# Mutating an antibody against a DUF503 protein

The target is a DUF503 domain-containing protein from Natranaerovirga.

Target sequence: MFVHYCNFSILIYDSFSLKDKRSVVKSIINKSKQKFNISISELNSLDIQNKADIGIACVGNTSIICEQTIQSFTTFVENNYNIDILRQDCQFAVLKS

Starting antibody Fv, numbered sequentially along each chain: VH: EVQLQQSGAELVRPGASVKLSCTASGFTFTDYYMHWVKQRPEQGLEWIGRILPLAGETEYDPSFQGKATITADTSSNTAYLELSSLTSEDTAVYYCTRFDPLDRYAMDYWGQGTSVTVSS VL: DIQMTQSPASLSASVGETVTITCRASGNVIRYLAWYQQKQGKSPQLLVYNSKNLLDGVPSRFSGSGSGTQYSLKINSLQPEDFGSYYCQHLLVSHPFTFGGGTKLEVK

Backbone model:
């Protein structure tokens, strides 16, 4: 069993208030939950109006399946939102059953 | 300091096999993927495949399936590339490279390359 | 599988000129793209990851850009050490991680 988990730091363009930022982040989280089999949450930078830290995790029976899920998430976010992914910090674990 | 030290040049006969090595130091070997890349004389780069040493999981370009076998030994921090049934088309420099799956998601350190010459 | 078409195949330029190398992917929606530099007789070295992020220590005269299927590497004000070969590579995990055919940048 493979688990991949990532912290994404994103810059949100055209965000001029915490209300603007929260709207974008909530949309990313809600739509990503619908499209991908992931756990997802906003993490740090909660009080910064144009930046967000988003954590995701996924499980799979191969490392490749987890990588595909993470790449599908990042592709979806960058194509559908006016944002920039500044940093991606990922780790993986192999758990035997 | 990150280092990838590759084995020395090989002169081999057609139909033989060769096993190249790549010894890693300066980083946690099991946190990264190890990739192999082929470069024929005066030609571009060809991706051969990769291994995740932590789990032994491999992936190959379809054109190298049956030709290449990638393995790793986590006790010696060494990745291997075995090439079988050698022909003149296998004459090339073979690079091992570290792939950062964490931050860069790219081949961030490269070995010095191993020259393989297949001659009749 | 995704093919990477890199152009031009060769380019002659003088120190101080600005050059642009392009890479076109046959598949849609690629942000996972890296640029490498290979000097004559040396191993490739990473320049740009995630299409636009410079590796630490790479001079700011290099810049990566693009989205979707088209990507570019721009070198402002060429320096003598910038001559060599340049390769793009896609890193979309559902496909083999193929390289572009390369661009040889030579001094005029």
């Amino acid at each position: 069993m493979f688990v991949h988990y990532c912290n994404f730091s994103i810059l949100i363009y055209d965000s001029f208030s915490l209300k603007d930022k929260r709207s974008v982040v909530k949309s990313i989280i809600n739509k990503s939950k619908q499209k991908f089999n992931i756990s997802i949450s906003e993490l740090n930078s909660l009080d910064i109006q144009n930046k967000a830290d988003i954590g995701i995790a996924c499980v799979g029976n191969t490392s490749i399946i987890c990588e595909q899920t993470i790449q599908s998430f990042t592709t979806f976010v960058e194509n559908n939102y006016n944002i920039d992914i500044l940093r991606q910090d990922c780790q993986f674990a192999v758990l035997k059953s | 300091e990150v280092q990838l030290q590759q084995s020395g040049a090989e002169l081999v006969r057609p139909g033989a096999s060769v096993k190249l090595s790549c010894t890693a130091s300066g980083f946690t070997f099991t946190d990264y993927y190890m990739h192999w890349v082929k470069q024929r004389p005066e030609q571009g780069l060809e991706w051969i495949g990769r291994i995740l040493p932590l789990a032994g999981e491999t992936e190959y370009d379809p054109s190298f399936q049956g030709k290449a076998t990638i393995t790793a030994d986590t006790s010696s921090n060494t990745a291997y590339l075995e090439l079988s049934s050698l022909t003149s088309e296998d004459t090339a420099v073979y690079y091992c490279t570290r792939f950062d799956p964490l931050d860069r998601y790219a081949m961030d350190y490269w070995g010095q390359g191993t020259s393989v010459t297949v001659s009749s | 599988d995704i093919q990477m078409t890199q152009s031009p195949a060769s380019l002659s330029a003088s120190v101080g000129e600005t050059v642009t190398i392009t890479c076109r992917a046959s598949g849609n929606v690629i942000r996972y793209l890296a640029w490498y530099q290979q000097k004559q007789g040396k191993s490739p070295q990473l320049l740009v990851y995630n299409s636009k992020n410079l590796l630490d220590g790479v001079p700011s005269r290099f810049s990566g850009s693009g989205s979707g299927t088209q990507y570019s590497l721009k070198i402002n004000s060429l320096q003598p050490e910038d001559f060599g070969s340049y390769y793009c590579q896609h890193l979309l995990v559902s496909h083999p991680f193929t390289f572009g055919g390369g661009t040889k940048l030579e001094v005029k």

All structures and effects on binding described here are a model's predictions, presumably reasonable but not measured.

## Step 1: light-chain V to Y at position 93

Light-chain V93, in CDR-L3, packs against the target's helical residues E67, Q68 and Q71, and its backbone hydrogen-bonds to Q71. With tyrosine here, the design is a poorer predicted binder. The ring keeps the Q68 and Q71 contacts but loses E67, suggesting that compact valine fits the helix more closely.

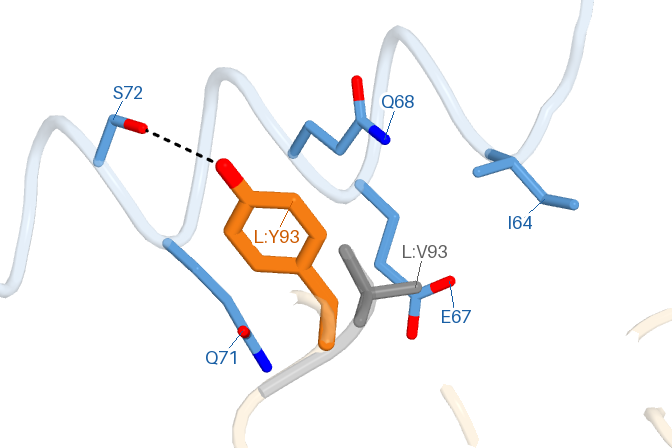
Light-chain V to Y at position 93 near target E67, Q68 and Q71, with the old side chain gray, the new one orange and target residues blue. These views use one predicted model apiece and draw its polar contacts as dashes; the text follows the consensus of the predictions, so the two can differ.

## Step 2: heavy-chain D to T at position 103

Heavy-chain D103, in CDR-H3, lies near another negative charge, target D89. Substituting threonine leaves the ranking about the same. T103 only grazes Q88 and D89, so relieving the repulsion apparently gains little by itself.

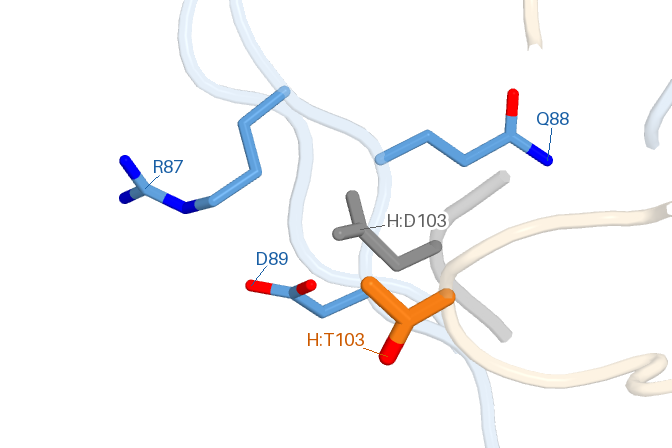
Heavy-chain D to T at position 103, beside target R87, Q88 and D89.

## Step 3: heavy-chain Y to H at position 33, light-chain S to V at position 94

Heavy-chain Y33, in CDR-H1, hydrogen-bonds to target S63 and E67 and packs on E67, while light-chain S94 brushes Q68. The double mutant ranks about level with the starting design. H33 makes only faint contact and heavy-chain P101 leaves target F92, but V94 packs on Q68. Either the changes offset each other or none matters much.

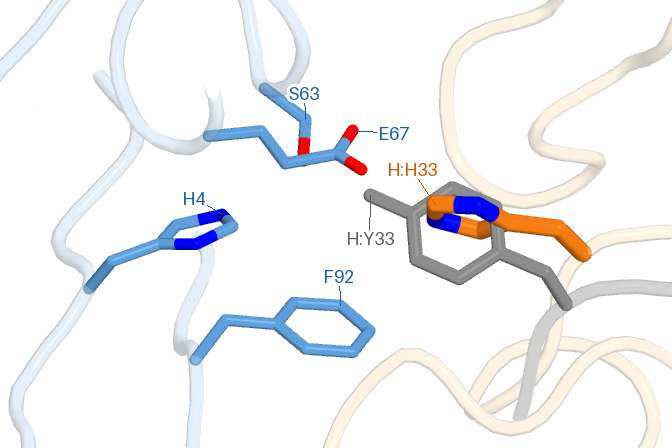
Heavy-chain Y to H at position 33, near target S63, E67 and F92.

## Step 4: light-chain Y to F at position 32

Light-chain Y32, in CDR-L1, rests on target Q71 and hydrogen-bonds to T74. Removing its hydroxyl leaves predicted binding essentially unchanged. F32 packs on both residues, so the ring seems sufficient. A backbone hydrogen bond between heavy-chain L102 and target C90 also disappears, at no evident cost.

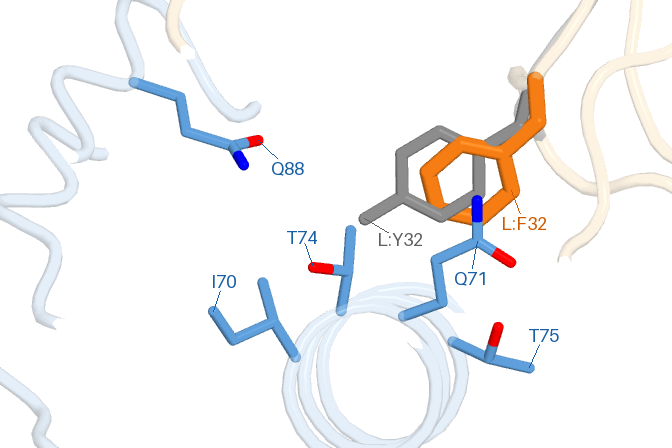
Light-chain Y to F at position 32, near target Q71 and T74.

## Step 5: heavy-chain Y to V at position 105

Heavy-chain Y105, in CDR-H3, hydrogen-bonds to target E67 and Q71. The valine mutant ranks lower. V105 only skims Q88, and the bond from heavy-chain L102 to C90 is again absent. Valine probably lacks both the reach and the polar tip needed to engage the helix.

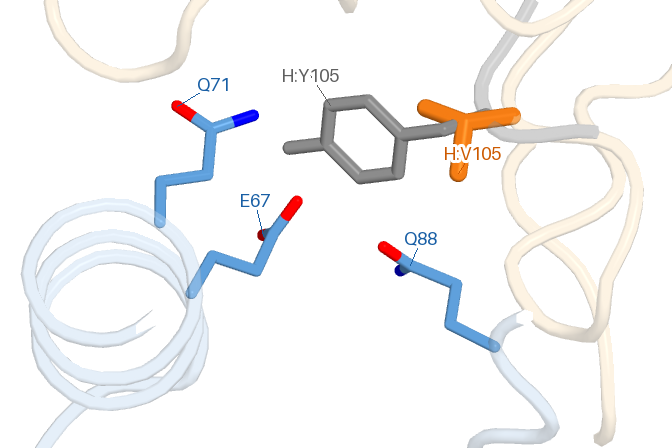
Heavy-chain Y to V at position 105, with target E67, Q71 and Q88.

## Step 6: heavy-chain L to Y at position 52 and Y to F at position 105, light-chain Y to G at position 32

Heavy-chain L52, in CDR-H2, packs on target F2 and F92. Heavy-chain Y105 bonds to E67 and Q71, and light-chain Y32 contacts Q71 and T74. Changing all three gives a far poorer predicted binder. The model cannot place the antibody reliably, so crowding at 52, the missing hydroxyl at 105 and the missing ring at 32 all remain possible causes.

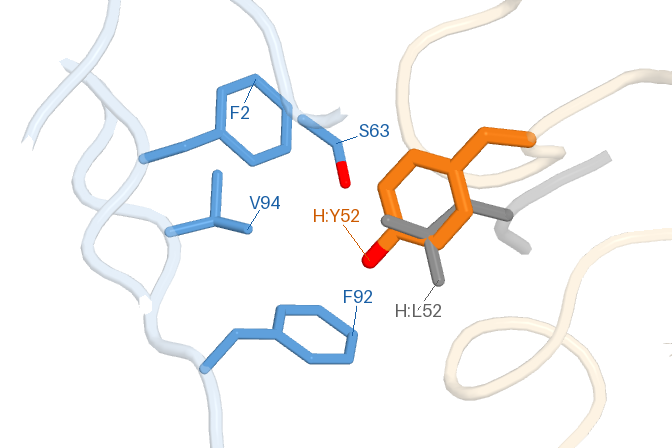
Heavy-chain L to Y at position 52, with target F2, F92 and V94.

## Step 7: heavy-chain Y to R at position 105

This mutation again replaces the heavy-chain tyrosine that bonds to target E67 and Q71. The design ranks far lower, and no dependable pose emerges. Although arginine could in principle pair with E67, this result and the valine result suggest that the site depends on tyrosine's rigid shape and well-placed hydroxyl.

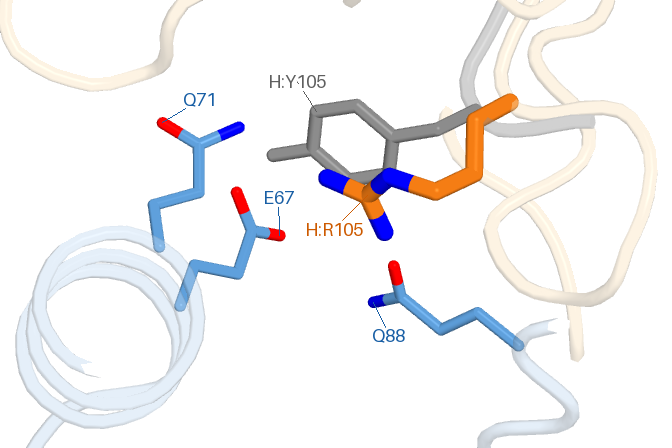
Heavy-chain Y to R at position 105, with target E67, Q71 and Q88.

## Step 8: heavy-chain Y to F at position 33, light-chain L to W at position 91

Heavy-chain Y33 bonds to target S63 and E67, and light-chain L91 bonds to Q71 through its backbone. Together the mutations make a much poorer predicted binder.

Both new rings pack on E67, and W91 keeps the backbone bond. Heavy-chain Y105 trades its bonds with E67 and Q71 for one with Q88, while heavy-chain P101 leaves F92. New bonds from heavy-chain E57 to T62 and I64 do not compensate. Bulky tryptophan may displace Y105, though neither mutation is tested alone.

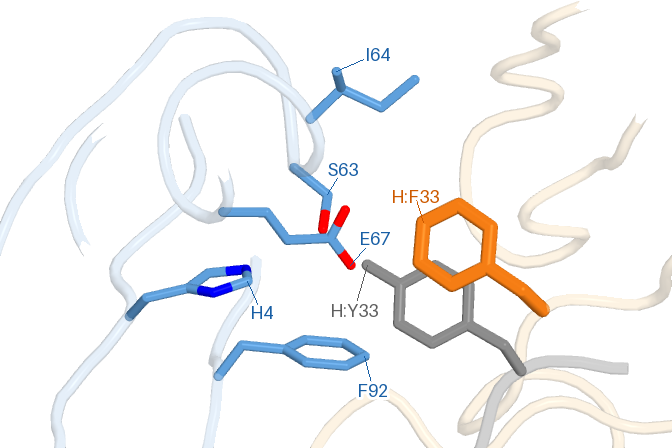
Heavy-chain Y to F at position 33, near target S63, E67 and F92.

## Step 9: heavy-chain T to I at position 30 and Y to N at position 33

Heavy-chain T30 lies at the fringe of target F92, and Y33 bonds to S63 and E67. This pair makes no clear difference to the ranking. I30 and N33 hardly reach the target. Heavy-chain L54 and P101 lose their packing on F92, while heavy-chain E57 gains a bond to the I64 backbone. As in step 3, the Y33 hydrogen bonds appear dispensable.

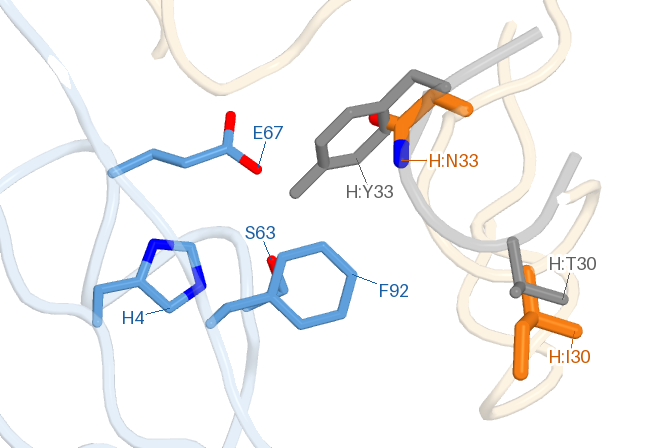
Heavy-chain T to I at position 30 and Y to N at position 33, with target S63, E67 and F92.

## Step 10: light-chain Y to T at position 32, K to Y at position 52 and S to Y at position 94

Light-chain Y32 contacts target Q71 and T74, K52 forms a salt bridge with D84, and S94 brushes Q68. Far lower is where the triple mutant ranks, and its pose is too uncertain to interpret. Losing the ring, losing the charge or adding bulk could each contribute. The starting design remains the best design so far.

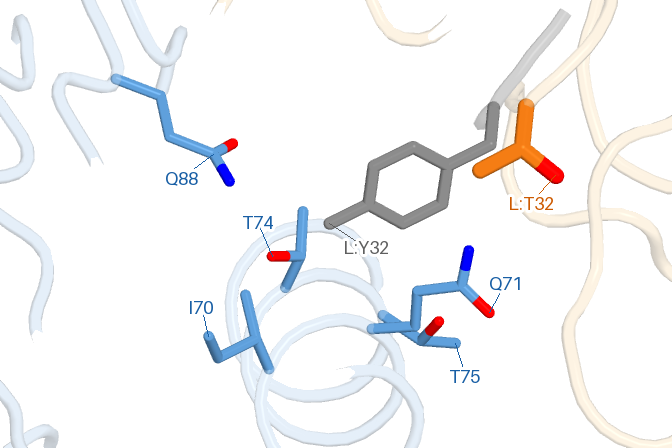
Light-chain Y to T at position 32, with target Q71 and T74.

## Step 11: light-chain N to R at position 53

Light-chain N53, in CDR-L2, makes only glancing contact with target L86. Arginine yields a better predicted binder, which becomes the best design so far.

R53 forms a salt bridge with D84 and a hydrogen bond to the I85 backbone. Its long, positive side chain probably helps by reaching an acidic strand that asparagine cannot engage. Meanwhile, heavy-chain D103 gains a backbone bond with Q88, and heavy-chain L102 loses its bond with C90.

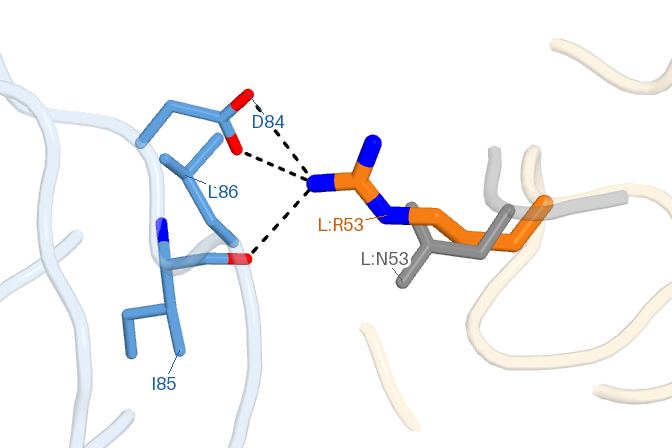
Light-chain N to R at position 53, beside target D84, I85 and L86.

## Step 12: light-chain I to N at position 30 and H to Y at position 95

In the design carrying R53, light-chain I30 packs on target T75, and H95 has no stable target contact. The double mutant ranks higher, and both mutations are kept.

N30 hydrogen-bonds to T75, plausibly suiting this polar helix face better than isoleucine. Y95 also stays off the target, but an indirect effect is possible, so the credit cannot be divided. Heavy-chain L102 gains a backbone bond to Q88, and light-chain S94 loses packing on Q68.

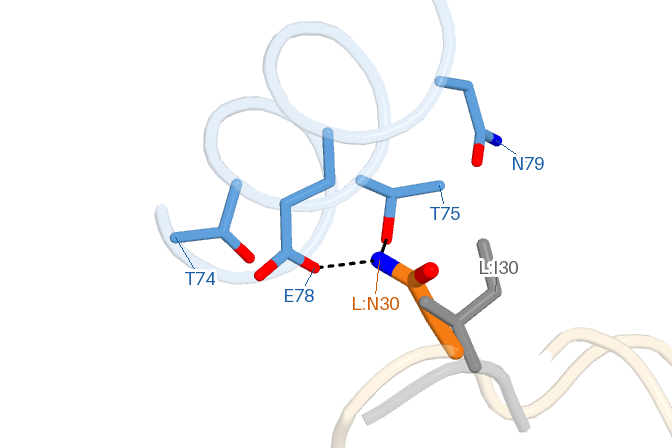
Light-chain I to N at position 30, near target T75, E78 and N79.

## Step 13: heavy-chain L to I at position 52

Heavy-chain L52 now packs on target F92. With isoleucine, predicted binding is comparable to that of the best design so far, so leucine stays. I52 packs on the same ring, suggesting that either aliphatic shape serves. Other contacts shuffle: heavy-chain Y33 gains packing on E67 and F92, for example, while heavy-chain R50 loses its salt bridge with E67.

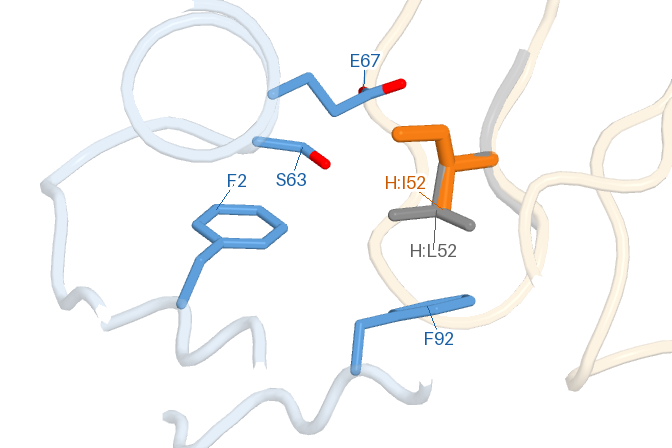
Heavy-chain L to I at position 52, with target F2 and F92.

## Step 14: light-chain N to S at position 30 and Y to L at position 32

Light-chain N30 bonds to target T75, while Y32 packs on Q71 and bonds to T74. The mutant is a poorer predicted binder and is set aside. S30 preserves the T75 bond, but L32 contacts only Q71, and heavy-chain L102 and D103 lose bonds to Q88 as L102 regains C90. Since phenylalanine reaches T74 and is tolerated, the missing ring is a likely, though unconfirmed, cause.

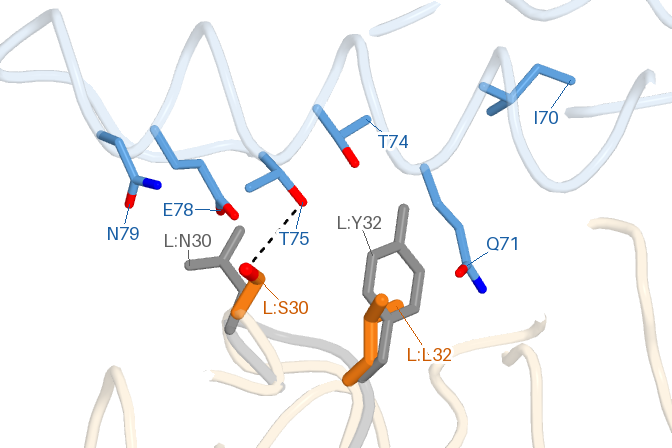
Light-chain N to S at position 30 and Y to L at position 32, near target Q71, T74 and T75.

## Step 15: heavy-chain L to A at position 54, P to I at position 101 and D to T at position 103

Heavy-chain L54 packs on target F92 and V94, and P101 on F92. D103 now packs on R87 and Q88 and hydrogen-bonds to the Q88 backbone. The triple mutant ranks higher than the best design so far and replaces it.

A54 and T103 make only light contacts, whereas I101 packs on both E67 and F92. Heavy-chain L102 exchanges Q91 for F92 and recovers its backbone bond with C90. Better filling of the space between helix and strand may explain the gain, but I101 is not tested alone, and T103 was neutral only in an earlier background.

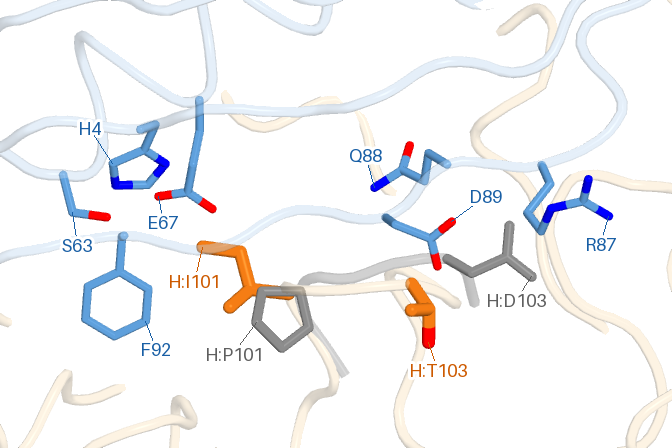
Heavy-chain P to I at position 101 and D to T at position 103, with target E67, Q88, D89 and F92.

## The final design

The best design overall carries light-chain N30, R53 and Y95 with heavy-chain A54, I101 and T103. It is a far better predicted binder than the starting antibody, and its interface is modelled with confidence.

Final sequence: VH: EVQLQQSGAELVRPGASVKLSCTASGFTFTDYYMHWVKQRPEQGLEWIGRILPAAGETEYDPSFQGKATITADTSSNTAYLELSSLTSEDTAVYYCTRFDILTRYAMDYWGQGTSVTVSS VL: DIQMTQSPASLSASVGETVTITCRASGNVNRYLAWYQQKQGKSPQLLVYNSKRLLDGVPSRFSGSGSGTQYSLKINSLQPEDFGSYYCQHLLVSYPFTFGGGTKLEVK

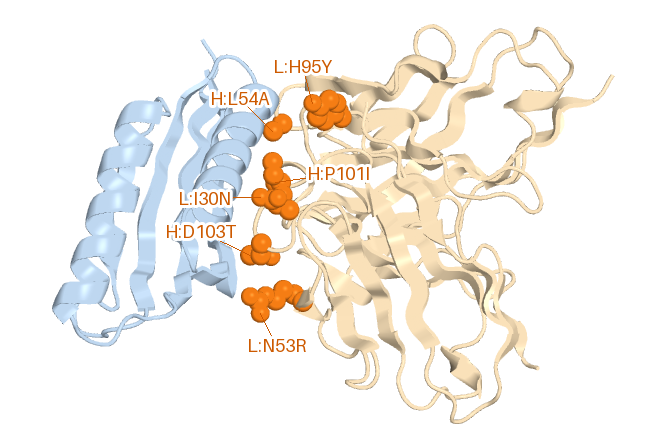
The final complex, with the target pale blue, the antibody pale orange and side chains that differ from the start as orange spheres.

## What this target wants from a binder

Along the target's helix from E67 to N79, the predictions favor tyrosine at heavy-chain 105, bonding to E67 and Q71, compact valine at light-chain 93, and an aromatic ring at light-chain 32. A small polar residue appears to suit light-chain 30, where asparagine bonds to T75 or, in the final model, N79.

Near the acidic E78 and D84, they favor positive side chains. Light-chain R31 pairs with E78, and light-chain K52 and R53 pair with D84, with R53 providing the clearest single improvement. Around target F92, they favor aliphatic residues at heavy-chain 52, 101 and 102, with the backbone of 102 bonding to the adjoining strand. Heavy-chain 33 and 103 appear more forgiving.

The predictions argue against valine or arginine at heavy-chain 105 and tyrosine at light-chain 93. On the less certain evidence of combined mutations, they also argue against removing the ring at light-chain 32, removing the charge at light-chain 52, or placing bulky aromatics at light-chain 91 and heavy-chain 52.